Designing a minibinder for a winged helix-turn-helix domain

The site on this target, a winged helix-turn-helix DNA-binding domain protein from Mukerjeevirus, poses a mixed chemical problem. An exposed strand edge offers backbone hydrogen bonds, hydrophobic side chains beside it invite burial, and basic residues around them need either water or a polar partner. A binder has to accommodate all of these at once. The structures and binding effects described here are all computed, not measured.

Target sequence: MGKLTFPQQRLLQNFRTVENSGNKMGILKPHLIYIAESLVEKGYLNYVAQGRYELATKFFNKESP

Starting binder sequence: GIRYFDPRLERELKRAIRKYLKKKGKKDFSILILPAPAEYDKNGNVTLYDYIVFILGVKLSQKIYDEINEIIDKVDREFRARMAAKNNQ

Backbone model:
Amino acid sequence: MGKLTFPQQRLLQNFRTVENSGNKMGILKPHLIYIAESLVEKGYLNYVAQGRYELATKFFNKESP
Amino acid sequence: GIRYFDPRLERELKRAIRKYLKKKGKKDFSILILPAPAEYDKNGNVTLYDYIVFILGVKLSQKIYDEINEIIDKVDREFRARMAAKNNQ
């Protein structure tokens, strides 16, 4: 079972911070790309275009009681 | 301390992006810039922060995002050049 590394958790948390605003796409600076790609491989983010990623749909504001 | 970016860089980025989006007829948007770990050592400690730009309250085409990315790169590069000049003191 692959746990997220600290940088992966922090990057993912940034996307979760905006999930309630209806926006899921972030423009990433180059140093973050390798971290974002690892999150895509694990299914947490979707690749949109070069330098642009979004939170995968399973992480949109859908917490259940 | 850690230097991920200067409040002046944040202000310059927001100003440039806001000006561009208003020229494109966009209204009622906001810009959020968040720090994010960019580099870490073998022990998992963060050694460099970078940032992510979110444009909230508006849907934008891929072409507009490409142009915004170019704006970010230009403003960041020029800001870093100014900071490098100061570090020569």
């Amino acid at each position: 079972m692959g746990k997220l590394t600290f940088p992966q958790q922090r990057l993912l948390q940034n996307f979760r911070t905006v999930e309630n605003s209806g926006n899921k796409m972030g423009i990433l600076k180059p140093h973050l790309i390798y971290i974002a790609e690892s999150l895509v491989e694990k299914g947490y983010l979707n690749y949109v275009a070069q330098g642009r990623y979004e939170l995968a749909t399973k992480f949109f504001n859908k917490e259940s009681p | 301390g850690i230097r991920y970016f200067d409040p002046r860089l944040e202000r310059e980025l927001k100003r440039a992006i806001r000006k561009y989006l208003k020229k494109k007829g966009k209204k009622d948007f906001s810009i959020l810039i968040l720090p994010a770990p960019a580099e870490y050592d073998k022990n998992g400690n963060v050694t460099l922060y970078d940032y992510i730009v979110f444009i909230l309250g508006v849907k934008l085409s891929q072409k507009i995002y490409d142009e915004i990315n170019e704006i970010i790169d230009k403003v960041d590069r020029e800001f870093r050049a100014r900071m490098a000049a100061k570090n020569n003191q």

Target residues are always labelled as such, and all others belong to the 89-residue binder. Its second strand pairs with the target through the backbones of V53 and target I27, while I52 and F54 supply hydrophobic packing. Its first strand runs past target P7, R10 and N14, and its second helix forms salt bridges with target K29 and R52. Each candidate is made from, and compared with, the working design: the best so far, initially the starting binder.

The first candidate, V53Y + D66E, is expected to leave affinity about unchanged. Tyrosine keeps the backbone hydrogen bond to target I27 and adds packing against target I27 and K29, while glutamate in the second helix loses the salt bridge to target R52. The effects may cancel, or both may be small. The working design stays as it is.

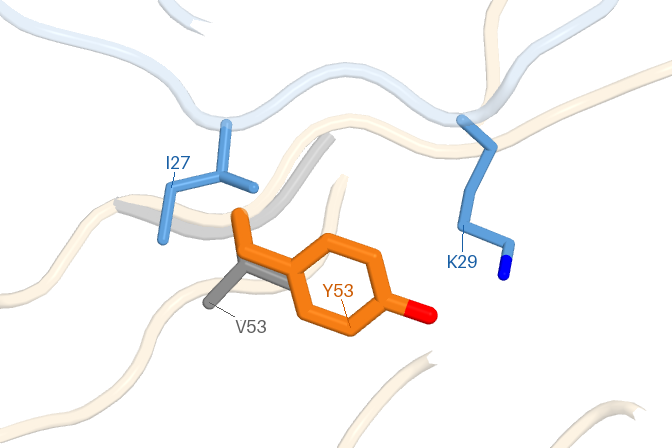
V53Y beside target I27 and K29, with the old side chain in gray, the new one in orange and target residues in blue. Here and below, any dashes link polar atoms that lie close in one sampled model; some don't hold up in repeat predictions, and the text doesn't count them.

L48E + F79Y is predicted to reduce affinity. Position 48, on the second strand, still lies against target H31, and position 79 has no lasting target contact in either form. A carboxylate may cover the histidine ring less well than leucine does, but the pair cannot establish this.

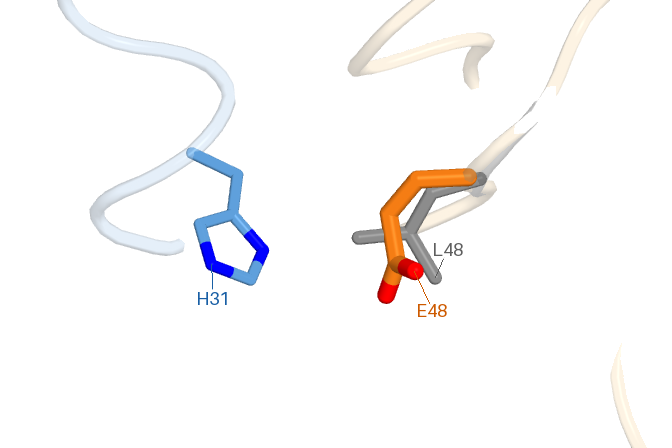
L48E next to target H31.

With L48F + F54M, expected affinity falls sharply. F54 normally nestles among target N14, F15, V18, M25 and G26, a surface that flexible methionine may fill less well than a broad ring. Phenylalanine at 48 also adds bulk where leucine meets target H31. The complex cannot be modelled reliably, so the new contacts are unknown.

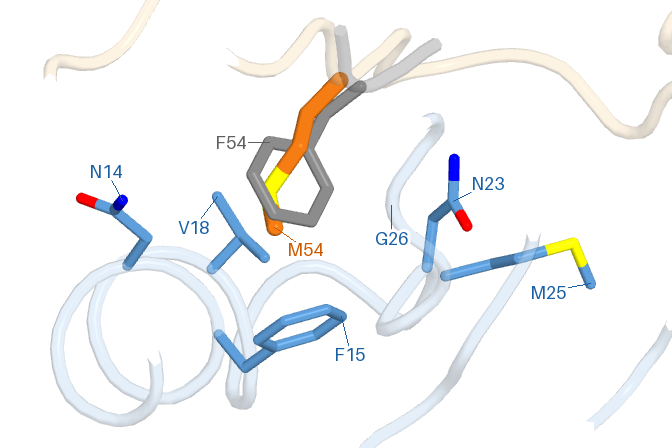
F54M with target N14, F15, V18, M25 and G26.

Y40W + Y51Q is expected to reduce affinity. In the working design, Y40 on the first strand rests on target P7, and Y51 on the second lies along target K29. Enlarging one ring and removing the other could disturb either contact, although the binder's placement is too uncertain to tell.

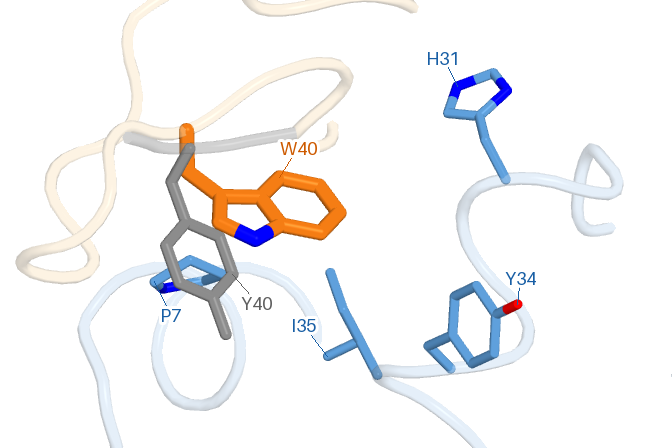
Y40W near target P7, H31, Y34 and I35.

For A36V + D50S + I55Y, the prediction is lower affinity. Beforehand, A36 touches target L32, D50 hydrogen-bonds to target H31, and the I55 backbone bonds to target N23. Serine may be too short to stand in for aspartate, or the larger residues may crowd their neighbours. No dependable structure emerges to settle the question.

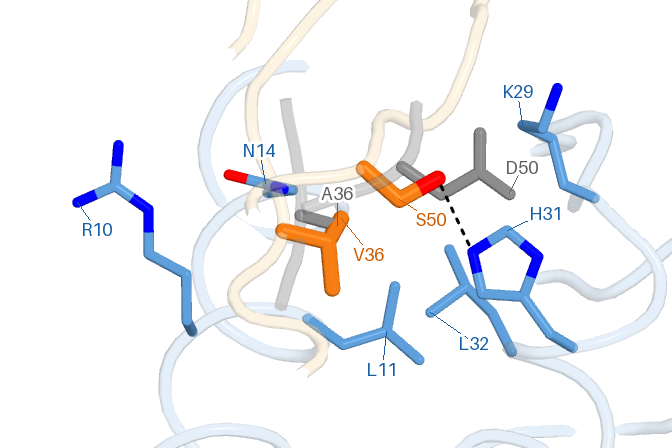
D50S and A36V with target N14, K29, H31 and L32.

A36S + Y40M + I52V is expected to enhance affinity and becomes the working design. S36 retains the contact with target L32. M40 reaches target F6 as well as target P7, and the binder's P37 now meets target F6 too. The smaller V52 keeps target G26 and L28 but gives up target L11 and N14. Better coverage of the target's phenylalanine ring is a plausible benefit, though the credit belongs to the substitutions as a group.

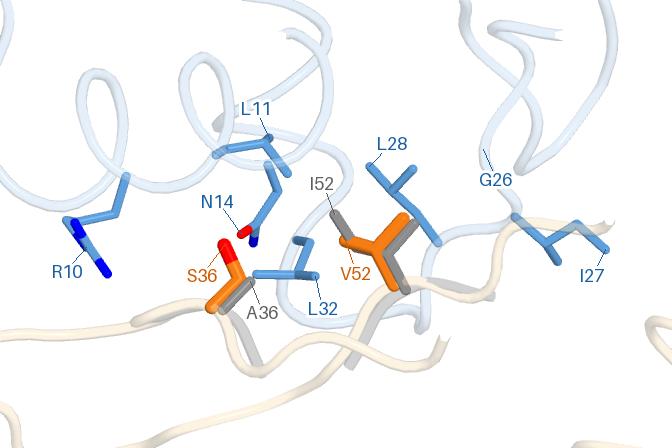
I52V and A36S among target L11, N14, G26, L28 and L32.

D50Q + I68M + D76N lowers predicted affinity. Q50 keeps the old contacts and adds a hydrogen bond to the backbone of target H31, and M68 packs more fully against target I27. N76, however, loses the salt bridge that D76 makes with target K29. Removing two negative charges near this lysine may cost more than the added contacts return.

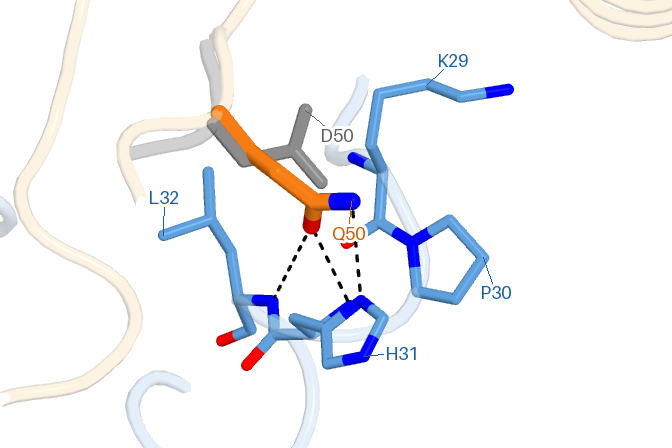
D50Q alongside target K29, P30, H31 and L32.

V53I + D76E makes no appreciable difference to expected affinity and is not kept. The backbone bond from 53 to target I27 and the salt bridge from 76 to target K29 both survive, as is reasonable for substitutions that preserve branching and charge, respectively.

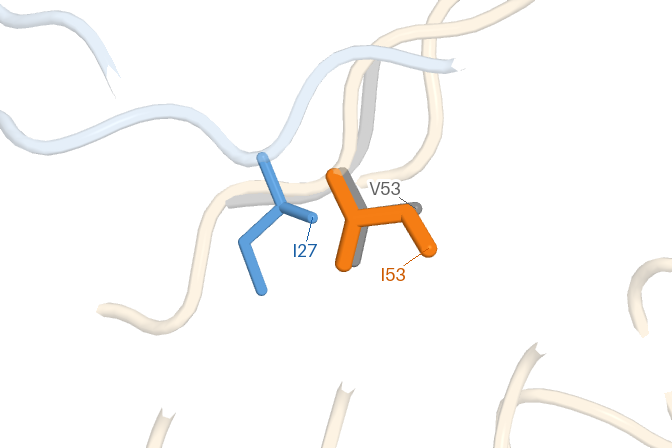
V53I beside target I27.

P37K + Q62D is expected to reduce affinity greatly. P37 fits against target F6, P7 and R10, whereas lysine only grazes target L32 and I35. A38 also loses target H31, and M40 loses target F6 and P7. In the second helix, D62 turns a marginal contact with target R52 into a salt bridge. A likely reading is that rigid proline holds the first strand in place, and the new bridge cannot make up for its removal.

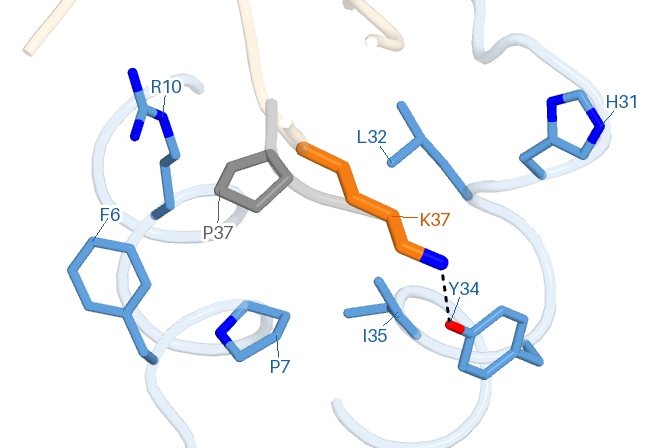
P37K with target F6, P7, R10, L32 and I35.

N69Q + R82K enhances predicted affinity, and both substitutions enter the working design. N69, in the second helix, contacts only target I27. Glutamine, longer by a methylene, keeps that contact, lies against target R52, and hydrogen-bonds both to that arginine and to the backbone of target Q50. Position 82 has no persistent target contact before or after, so the added reach at 69 is the more probable cause.

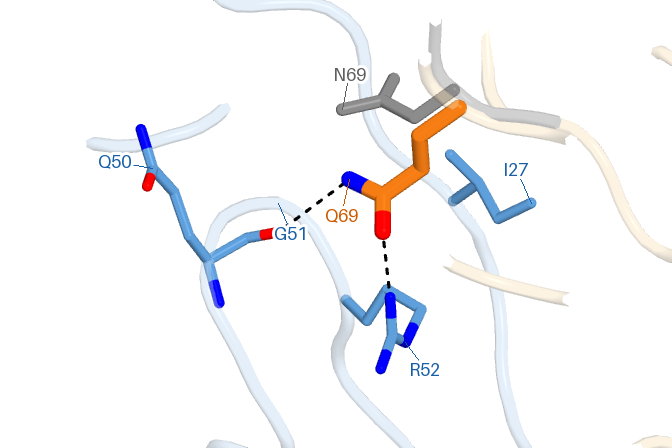
N69Q with target I27, Q50, G51 and R52.

R8E + E70K leaves expected affinity essentially level and is not adopted. These charge reversals, one in each helix, fall at positions where neither the old nor the new residue engages the target.

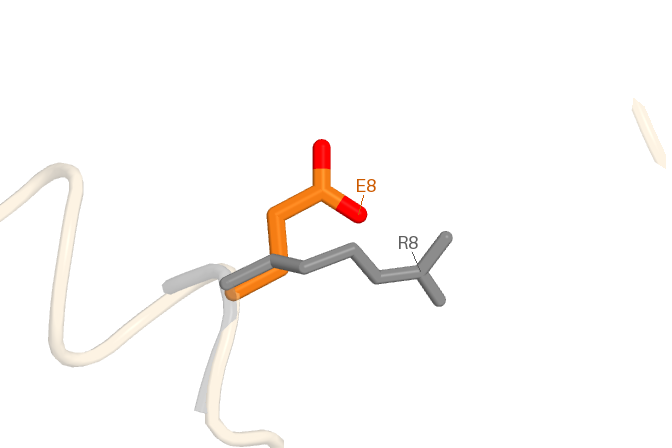
R8E, with no target residue near enough to draw.

A large reduction in affinity is predicted for Y51D + L56M. Aspartate keeps tyrosine's backbone bond and packing with target K29, adds a salt bridge to it, and touches target L32. Further along the strand, M56 keeps target V18 and exchanges target N23 for target S21. Meanwhile, L48 and D50 stop packing against target H31, and D50 loses its bond to that residue's backbone. The new charge pair seems to come at the expense of the neighbouring interface.

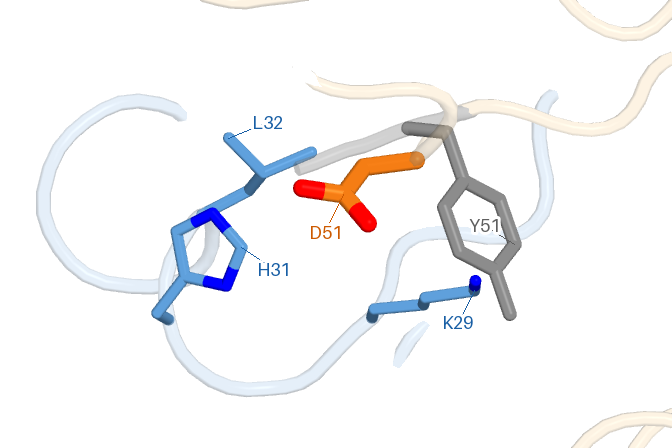
Y51D near target K29, H31 and L32.

Y51D + F79Y is expected to reduce affinity severely. Here D51 loses the backbone bond to target K29 and merely brushes that part of the target, and D73 loses its salt bridge to the same lysine. Position 79 still makes no stable contact. Suspicion therefore falls on Y51D, since aspartate favors strand geometry less than tyrosine and has no ring to support the lysine's aliphatic stem.

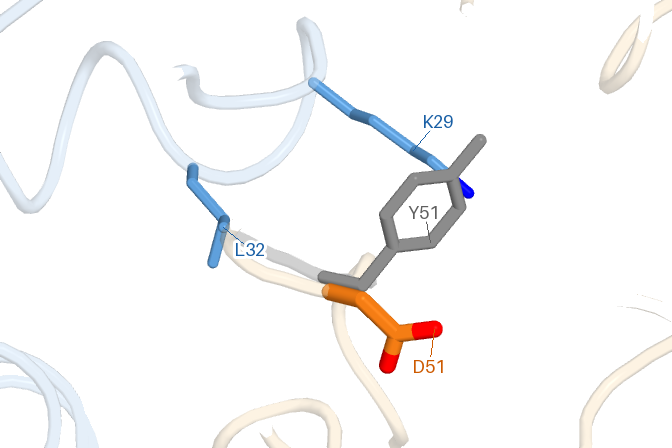
Y51D beside target K29 and L32.

With M40Y + Q69N, which restores two starting residues, modelled affinity drops steeply. Y40 keeps target P7 but loses target F6. N69 gives up the hydrogen bonds to target Q50 and R52 and scarcely reaches target I27. The backbone bond between Y51 and target K29 also disappears. Both reversions plausibly contribute.

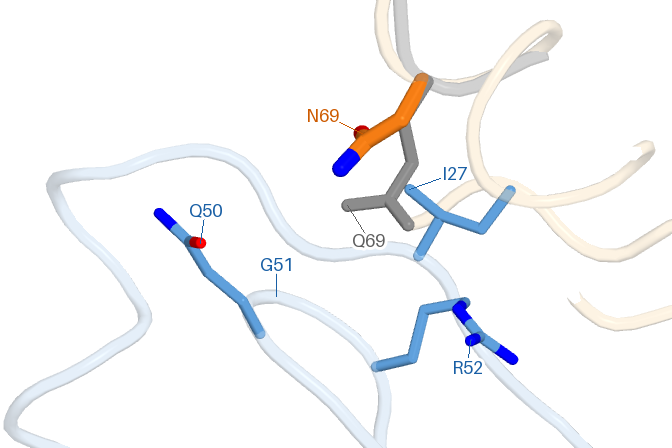
Q69N with target I27, Q50, G51 and R52.

M40Y + Q69E is predicted to reduce affinity. Tyrosine now touches both target F6 and P7, but the binder's P37 loses target P7. E69 keeps glutamine's packing and forms a salt bridge with target R52, yet lacks the bond to the backbone of target Q50. That may reflect the amide's ability to donate a hydrogen bond, which a carboxylate lacks, although M40Y could account for the decline by itself.

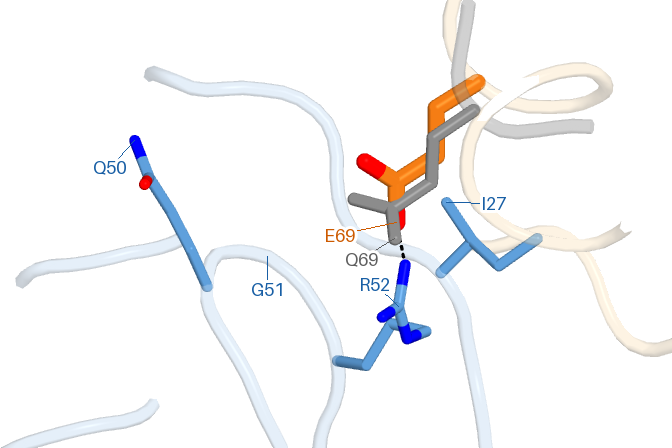
Q69E near target I27, Q50, G51 and R52.

Expected affinity holds steady with S30E + M83E + N87K, and the working design is unchanged. Position 30 on the first strand and positions 83 and 87 on the second helix make no sustained target contact in either form, which probably explains their tolerance of charge.

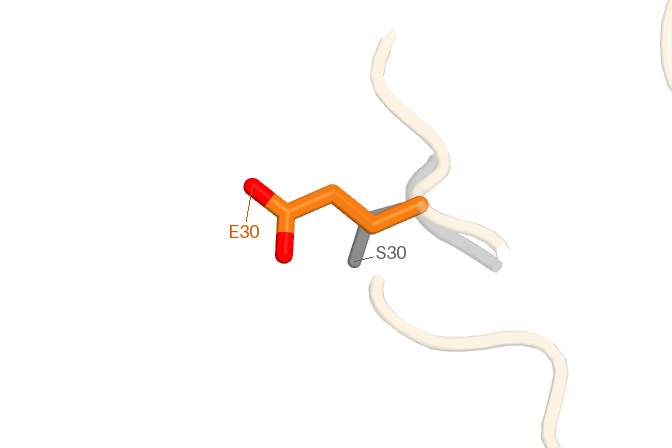
S30E, with no target residue within drawing distance.

K14E + M40Y is expected to reduce affinity. Binder position 14, in the first helix, stays out of the interface. Y40 contacts target F6 and P7 as methionine does, but P37 again loses target P7. This is the clearest hint that flexible methionine suits position 40 better than a rigid ring, though an effect of the charge reversal is not excluded.

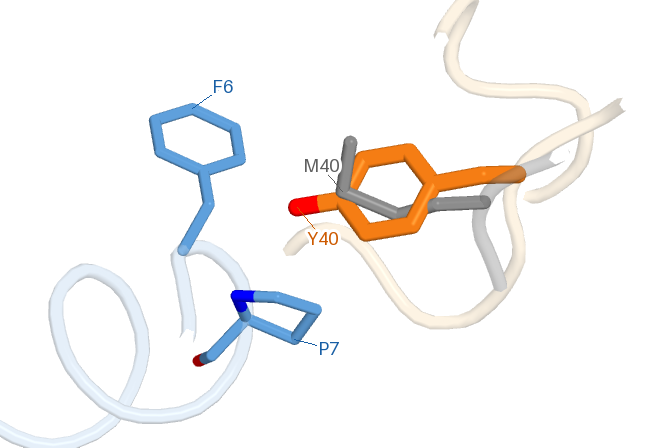
M40Y against target F6 and P7.

Y51D + L56M + Q62D brings a large loss of predicted affinity. D51 and D62 form salt bridges with target K29 and R52, respectively, but position 51 loses its backbone bond and packing, and M56 trades target V18 and N23 for target S21. Also gone are the hydrogen bonds from D50 to the backbone of target H31 and from Q69 to target R52, and the bridge from D73 to target K29. The added acids may compete for basic residues that already have partners.

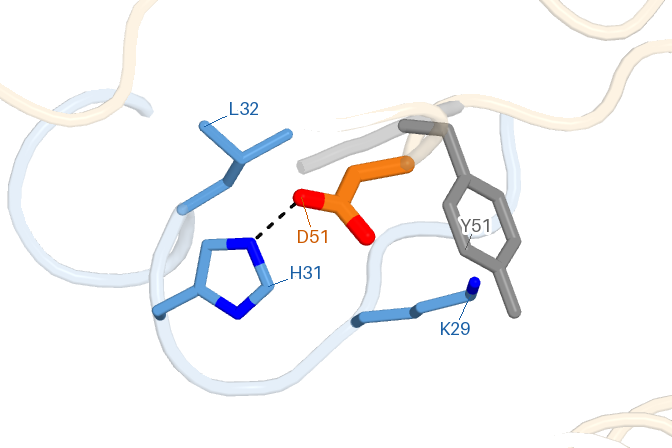
Y51D with target K29, H31 and L32.

The best design overall carries A36S + Y40M + I52V + N69Q + R82K. Its interface is modelled with confidence, and its expected affinity is far higher than that of the starting binder.

Final binder sequence: GIRYFDPRLERELKRAIRKYLKKKGKKDFSILILPSPAEMDKNGNVTLYDYVVFILGVKLSQKIYDEIQEIIDKVDREFRAKMAAKNNQ

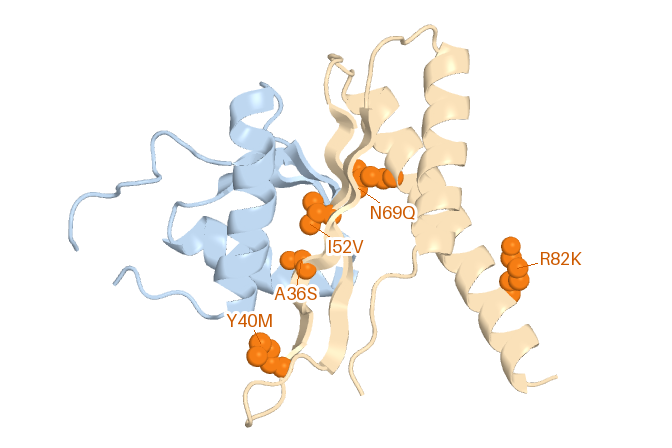
The whole final complex, with the target in pale blue, the binder in pale orange and the side chains that differ from the start as orange spheres.

The predictions favor a binder that pairs its strand with target I27 and K29 through positions 53 and 51. Tyrosine is preferred at 51, while 53 appears to accept valine, isoleucine or tyrosine. Around this pairing they favor hydrophobic cover: an aromatic ring at 54, leucine at 48 against target H31, and proline at 37 with methionine at 40 over target F6 and P7. The favored polar groups are acids at 50, 73 and 76 around target K29 and H31, and a long amide at 69 that reaches target Q50 and R52.

They disfavor aspartate at 51 most consistently, along with designs that replace P37 or F54, return tyrosine to 40, or neutralize the acids near target K29. Because the substitutions come in groups, these assignments remain inferences. Across the models, a new salt bridge is a poor trade when existing packing and hydrogen bonds are lost along with it.